The target is a BrnT family toxin from Mycobacteriaceae.

Target sequence: MAMIWDTDRDEHLARHGVTIAQAEEALADPDRVVFIPDYKSKSGRSIRTIGFSSSFGDVLAVFTVQFEGDVYGLTAFRADKRDRGHYIEGGY

Starting nanobody (VHH), numbered sequentially along the chain: DVQLVESGGGLVQAGGSLRLSCAASGFIPNVKIEYWGRQAPGKGREWVSDIIVDIGETYYASSVKGRFTISRDNAKNTLYLQMNNLKPEDTALYYCVKDAVFGGRFQRVWGQGTQVTVSS

Computed backbone of the complex, before any changes:
Amino acid sequence: MAMIWDTDRDEHLARHGVTIAQAEEALADPDRVVFIPDYKSKSGRSIRTIGFSSSFGDVLAVFTVQFEGDVYGLTAFRADKRDRGHYIEGGY
Amino acid sequence: DVQLVESGGGLVQAGGSLRLSCAASGFIPNVKIEYWGRQAPGKGREWVSDIIVDIGETYYASSVKGRFTISRDNAKNTLYLQMNNLKPEDTALYYCVKDAVFGGRFQRVWGQGTQVTVSS
């Protein structure tokens, strides 16, 4: 299963002040909290990962989706209060 | 060829409101994210707002947060932008974009745009 970021994804993430590298740091955080499926997912295929990005300097929410055996990076932005709470609780 | 068609633009005085709509001329499978962007005369494109279709998470540019609301009608498969407390600097061509996943990659579909003009 490979993570796919289309080239348009770096432009999109930049609107949120995030780079793909920063999103990947959060995805690789050993203390990350992963919702499979995302707790708001209607289809059951969306994934939410809440992790720290050292180069971003804060906790990110990173949104990905499963399709045909691959995982696609959709977007990422600074974690809101709810997701930051999940990270704090899940880290212990 | 599927096209996105925006509507609801027009001329409005500052402080006023408009509601933009975006509909597809045909079926687009596996749409994951929908967006509103805008382009003011002589300037580059600016992202305004987006929504993740499956989960309903939204994002807003700081210049519009608190004034604009992105939403969807799932039954009509129609994207909306409610714009309140409009300012002259909101004057722009507003367009919708939909990102779908098929064929092992993202596929982007663009609208032609609808003009919003805010007079002082």

All structures and effects on binding described here are computed, not measured.

The first step, E57T in the binder's CDR2, leaves predicted affinity about where it was. The threonine rests against the target's F77, but the starting design has no reliable placement on the target, so there are no earlier contacts to compare. The starting design remains the current lead, the design on which the next swap is made.

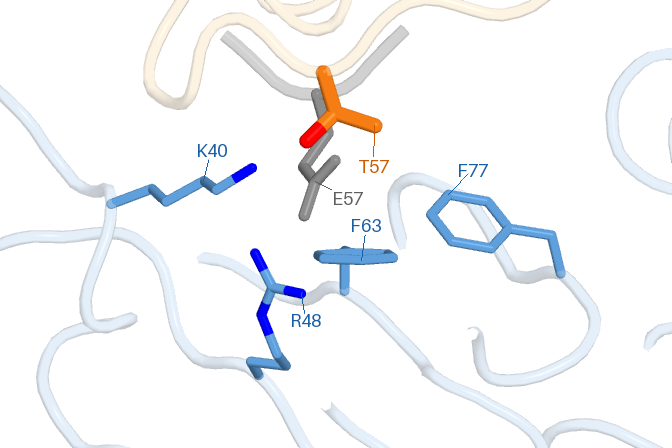
E57T beside target K40, R48, F63 and F77, with the old side chain in gray, the new one in orange and target residues in blue. Each close-up shows one of several predicted models, with close polar atoms joined by dashes; the text goes by what most predictions agree on, which may be fewer bonds.

D50H, also in CDR2, is predicted to destabilize the complex. A small acidic side chain gives way to a larger, mostly neutral ring. Neither version can be positioned on the target with confidence, so contacts cannot explain the loss, and the binder keeps D50.

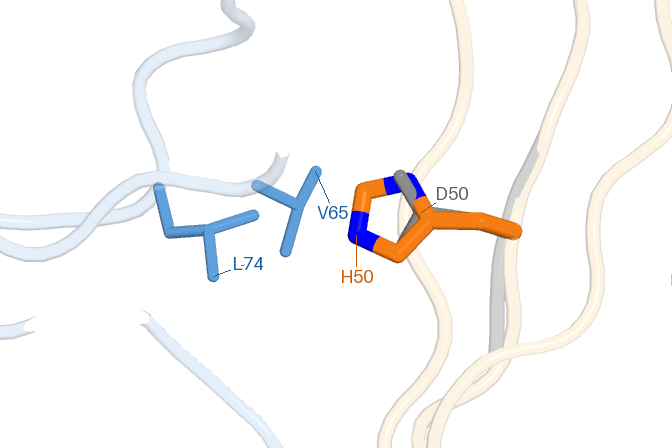
D50H near target V65 and L74, with the old binder laid onto the new pose.

With G104A in CDR3, predicted affinity is lower. Alanine adds a methyl group and restricts the backbone shapes open to glycine, but the binding geometry is uncertain both before and after, leaving the cause unknown. The swap is dropped.

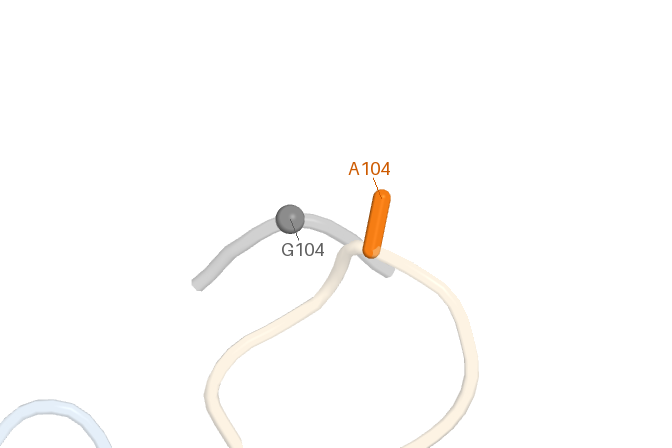
G104A, with the old binder laid onto the new pose and no target residue near enough to draw.

The next step, D99E in CDR3, is predicted to stabilize the complex greatly. The nanobody now takes up a well-defined position, with E99 forming a salt bridge to R9 on a target helix, although it also lies near the like-charged target D8. Glutamate has the same charge as aspartate and is one methylene longer, so the extra reach plausibly lets it pair with the arginine. This variant becomes the current lead.

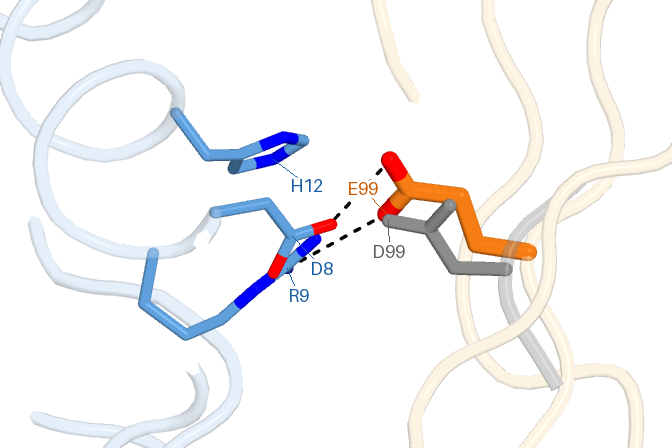
D99E with target D8, R9 and H12.

Y35Q in CDR1 lowers predicted affinity. The tyrosine lies against the target's R15, whereas glutamine hydrogen-bonds to target H12 and R15. An aromatic ring offers a broad surface for an arginine to rest on, and the new polar contacts apparently do not repay its loss. Y35 stays.

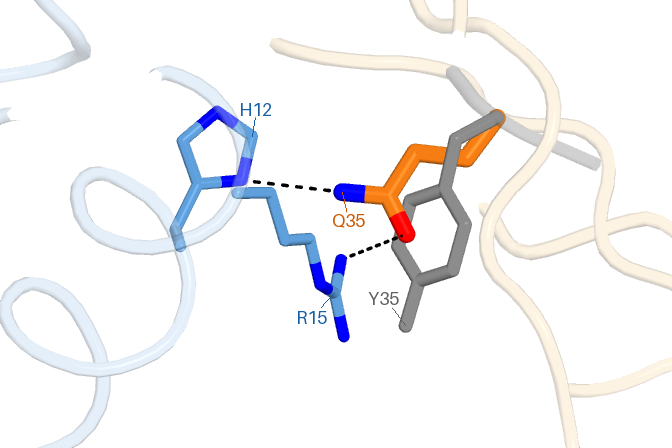
Y35Q with target H12 and R15.

Predicted affinity falls steeply with I52T in CDR2. In the current lead, the isoleucine sits against F63 and T75 on the target's strands; with threonine, the binder can no longer be placed reliably. Both side chains branch at the beta carbon, but threonine is smaller and carries a hydroxyl, which suggests that this patch needs nonpolar bulk. The binder retains I52.

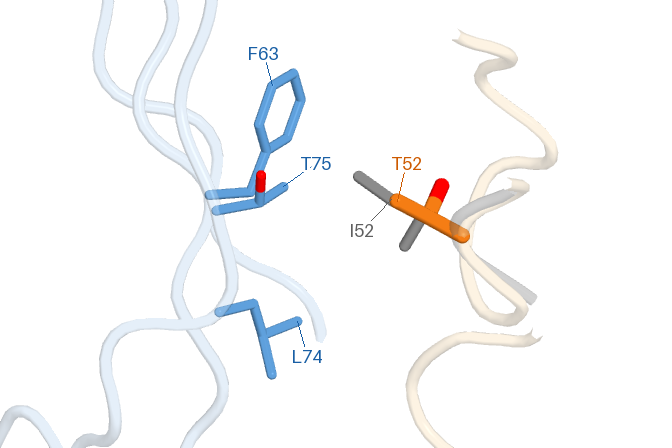
I52T near target F63, L74 and T75, with the variant laid onto the earlier design's pose.

In CDR3, F106W is predicted to destabilize the complex. The phenylalanine nestles against target D6, R9 and L74, with a backbone hydrogen bond to D6. Tryptophan preserves all of this and adds a hydrogen bond to the backbone of target G73. Elsewhere, binder R108 gains a salt bridge to target E11, while binder E57 leaves target F77. The larger ring may fit less comfortably despite the added bonds, and it is not kept.

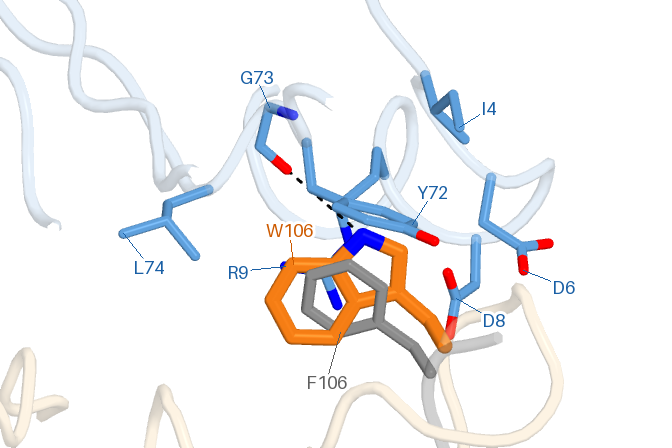
F106W among target D6, R9, G73 and L74.

At the same position, F106Y gives lower predicted affinity than the current lead. Tyrosine also hydrogen-bonds to the backbone of target G73, but it loses the backbone bond to D6 and leans on Y72 in place of L74. Binder E57 also loses its packing against target F63 and F77, along with its proximity to the like-charged D80. Accommodating the hydroxyl seems to disturb the wider fit, so F106 remains.

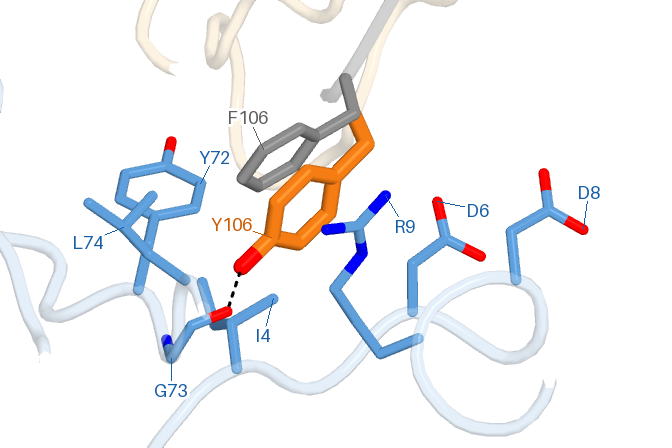
F106Y among target D6, R9, Y72, G73 and L74.

I55D in CDR2 is predicted to destabilize the complex severely. The isoleucine covers D38, K40 and S41 in a target loop, as well as F63 on a strand, and the aspartate variant has no dependable binding geometry. A nearby lysine might seem to invite an acid, but the swap removes nonpolar surface and would bring negative charge toward target D38. Either could contribute, and I55 is retained.

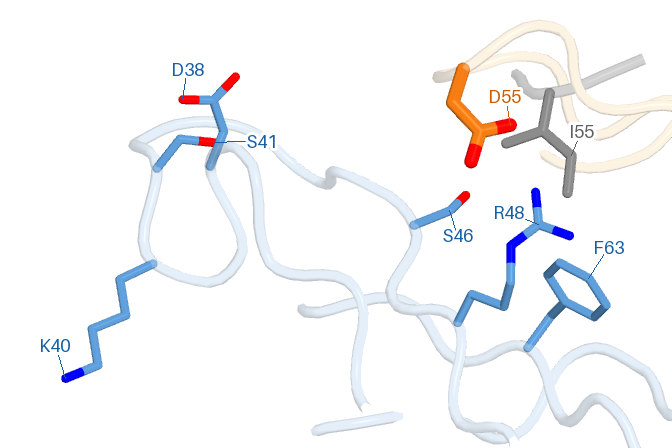
I55D with target D38, K40, S41 and F63.

Predicted affinity is much higher after R108H in CDR3. The arginine packs against target D8 and forms a salt bridge with it, but also sits close to the positive target R9. Histidine, shorter and mostly uncharged, hydrogen-bonds to D8 instead, so relief of repulsion is a reasonable explanation. Elsewhere, binder F106 gains packing against target D8, and binder K32 comes near the like-charged target R45. R108H joins D99E in the current lead.

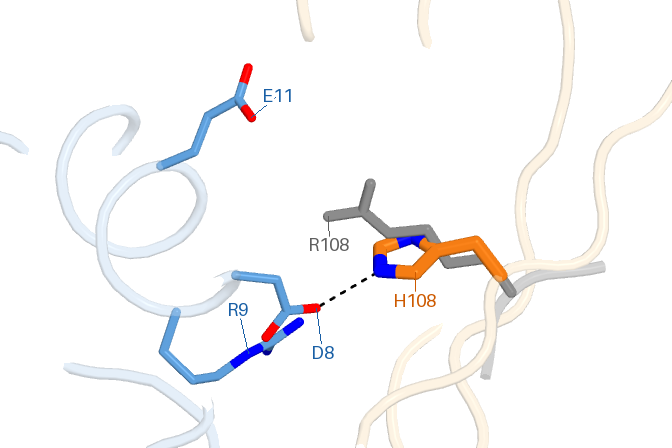
R108H with target D8, R9 and E11.

Made on this new background, F106Y brings a large drop in predicted affinity. This time tyrosine keeps the backbone bond to target D6 and the packing against D6, D8, R9 and L74, while adding the bond to the G73 backbone. Binder K32 also moves away from target R45. These contacts do not explain the loss, though there may be a cost to fitting a hydroxyl into a snug site. The swap is set aside.

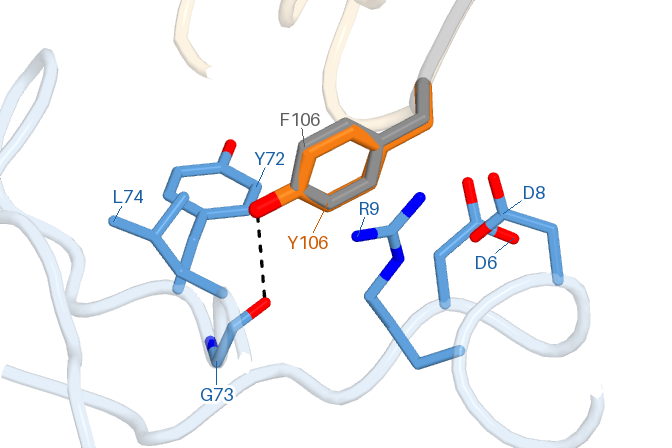
F106Y with target D6, D8, R9, G73 and L74.

V101L, another CDR3 swap, is predicted to stabilize the complex. Valine and leucine both touch F67 and Y72 on the target's strands, but leucine extends farther and may fill the space against those rings more completely. The like-charge approach of binder K32 to target R45 also disappears, although that happened in the previous step without a net benefit. The current lead now carries D99E+V101L+R108H.

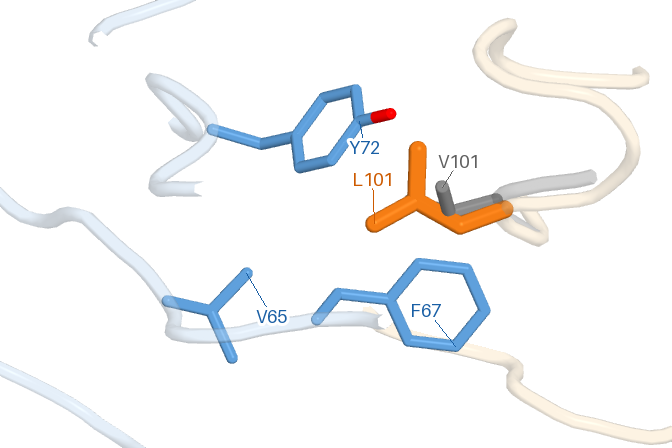
V101L with target V65, F67 and Y72.

With F106Q, predicted affinity is far lower. Glutamine holds on to the backbone bond to target D6 and still touches D8 and R9, but gives up packing against D6 and L74. The whole binder shifts: its D50 loses a hydrogen bond to target H12, its E57 leaves target F77, and its R105 loses a salt bridge to target D6. The phenyl ring appears to help seat the entire interface, and it stays.

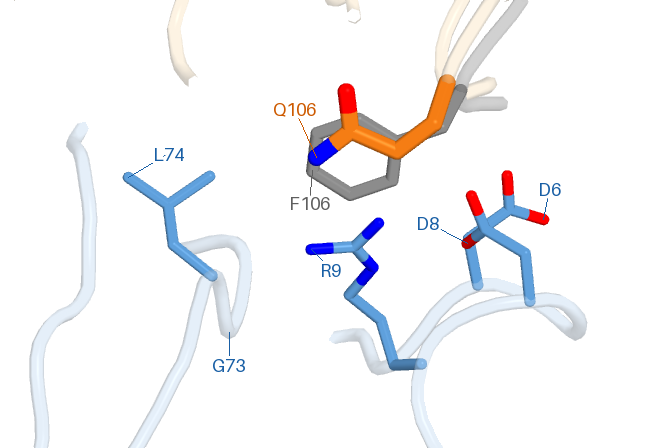
F106Q with target D6, D8, R9 and L74.

G104R makes no appreciable difference to predicted affinity. Glycine only grazes the target's Y72, whereas arginine lies against that ring and forms a salt bridge with target D70. Ordering a long, flexible side chain and stripping water from its charge may cost about as much as those contacts return. The current lead is unchanged.

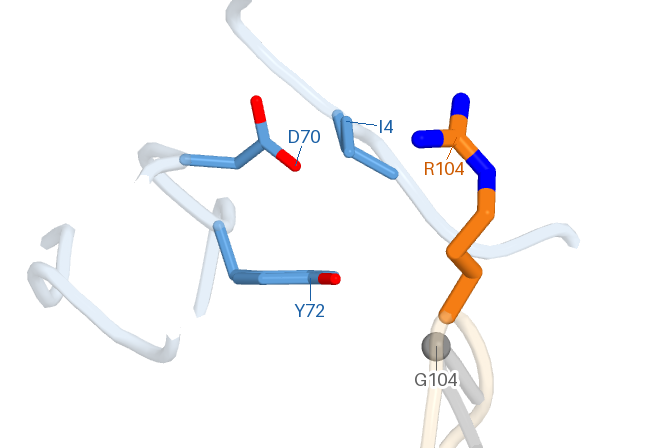
G104R with target I4, D70 and Y72.

Back in CDR2, I55E is predicted to destabilize the complex. Glutamate still touches target D38 and K40 and gains a hydrogen bond to S46, but it loses isoleucine's packing against S41 and F63 and puts its charge near D38. Binder N30, D50 and E57 also lose interactions with target F67, H12 and F77, respectively. Together with I55D, this suggests that the site suits a hydrophobic side chain better than an acid of either length. I55 stays in place.

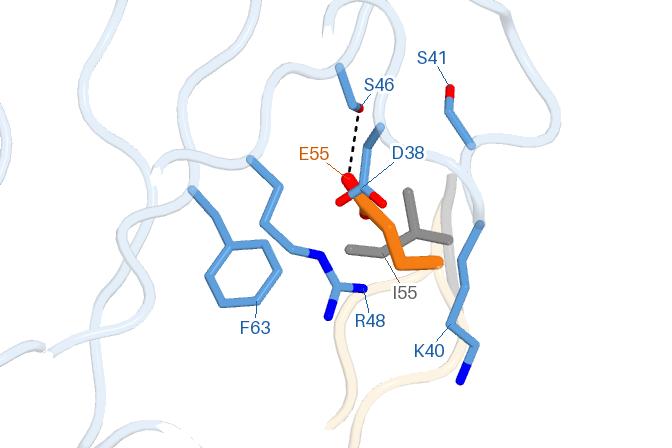
I55E with target D38, K40, S41, S46 and F63.

The predicted stability of the complex is essentially unchanged by Y35F. In the current lead, the tyrosine both packs against target R15 and hydrogen-bonds to it; phenylalanine keeps only the packing. Binder D50 also loses its bond to target H12, and binder H108 its packing against target D8. Read alongside Y35Q, the result implies that the ring matters more than the hydroxyl. The swap is not carried forward.

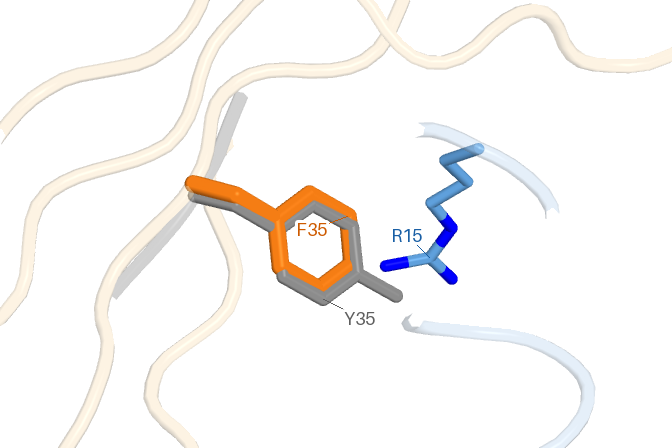
Y35F beside target R15.

G104M leaves predicted affinity level with that of the current lead. Methionine makes fuller contact with target Y72 than glycine does, while binder H108 loses packing against target D8. As with arginine, there seems to be room for a long side chain here but little reward for it, so glycine remains.

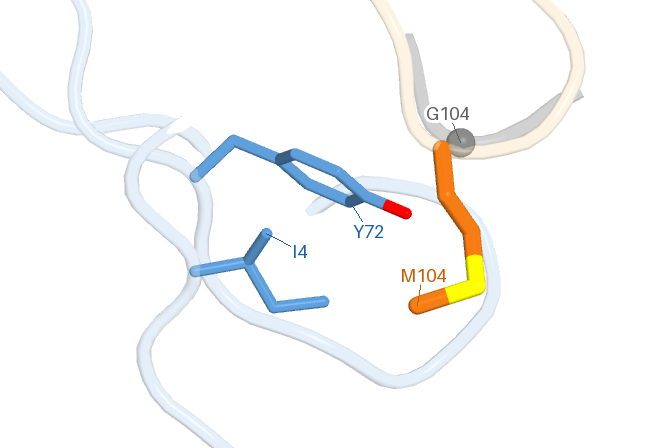
G104M with target I4 and Y72.

T58S in CDR2 is predicted to neither stabilize nor destabilize the complex noticeably. Threonine merely brushes target F77, and serine makes no consistent contact. The neighboring binder E57 trades packing against target F77 for packing against R48 and a salt bridge with R82. The threonine's methyl group appears to contribute little, and the swap is not adopted.

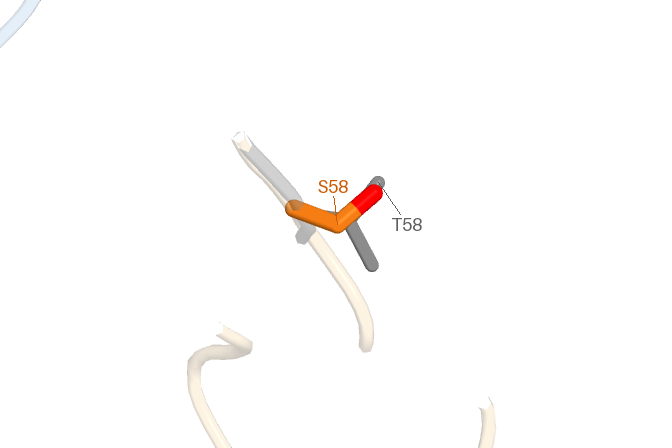
T58S, with no target residue near enough to draw.

The best design overall is D99E+V101L+R108H, which has a confidently modelled interface and far higher predicted affinity than the starting nanobody.

Its sequence is: DVQLVESGGGLVQAGGSLRLSCAASGFIPNVKIEYWGRQAPGKGREWVSDIIVDIGETYYASSVKGRFTISRDNAKNTLYLQMNNLKPEDTALYYCVKEALFGGRFQHVWGQGTQVTVSS

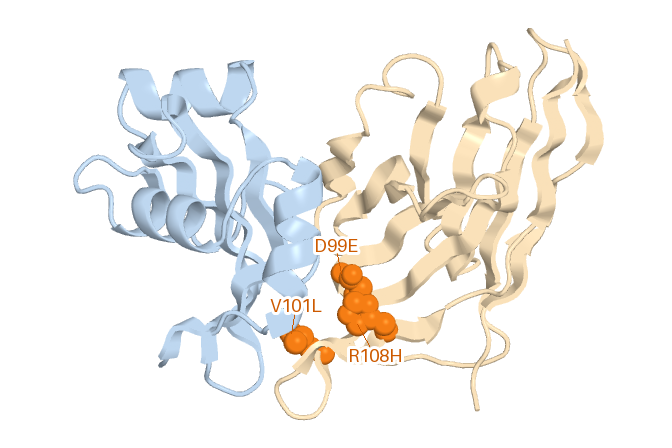
The whole final complex, with the target in pale blue, the binder in pale orange and the side chains that differ from the start as orange spheres.

Against this target, the predictions favor a CDR3 matched in length and charge to the target's D6, D8 and R9. That means glutamate at binder position 99, long enough to pair with R9, and histidine in preference to arginine at 108, where it can bond to D8 without bringing a full positive charge beside R9. Binder position 106 does best with phenylalanine, set against those residues and target L74; tryptophan, tyrosine and glutamine all lower predicted affinity. At binder position 101, leucine is preferred to valine against target F67 and Y72.

Outside CDR3, the predictions favor hydrophobic side chains at binder positions 52 and 55, where the isoleucines meet target F63, and an aromatic ring at 35 against target R15. Aspartate is preferred to histidine at binder position 50, and in the final model it hydrogen-bonds to target H12 and H16. That model also has binder D54 bonding to the target loop around S41 to S43, binder W47 and Y59 resting against target H16, and binder R105 pairing with target D6, although no swap tests these. The swaps tried at binder positions 57, 58 and 104 offer no predicted gain.

The changes to avoid, by these predictions, are a small polar residue at 52, an acid at 55, loss of the ring at 35, and enlarging or removing the ring at 106. An extra hydrogen bond or salt bridge is not enough reason to keep a swap: the favored designs preserve their nonpolar packing and suit each charge to all of its neighbors.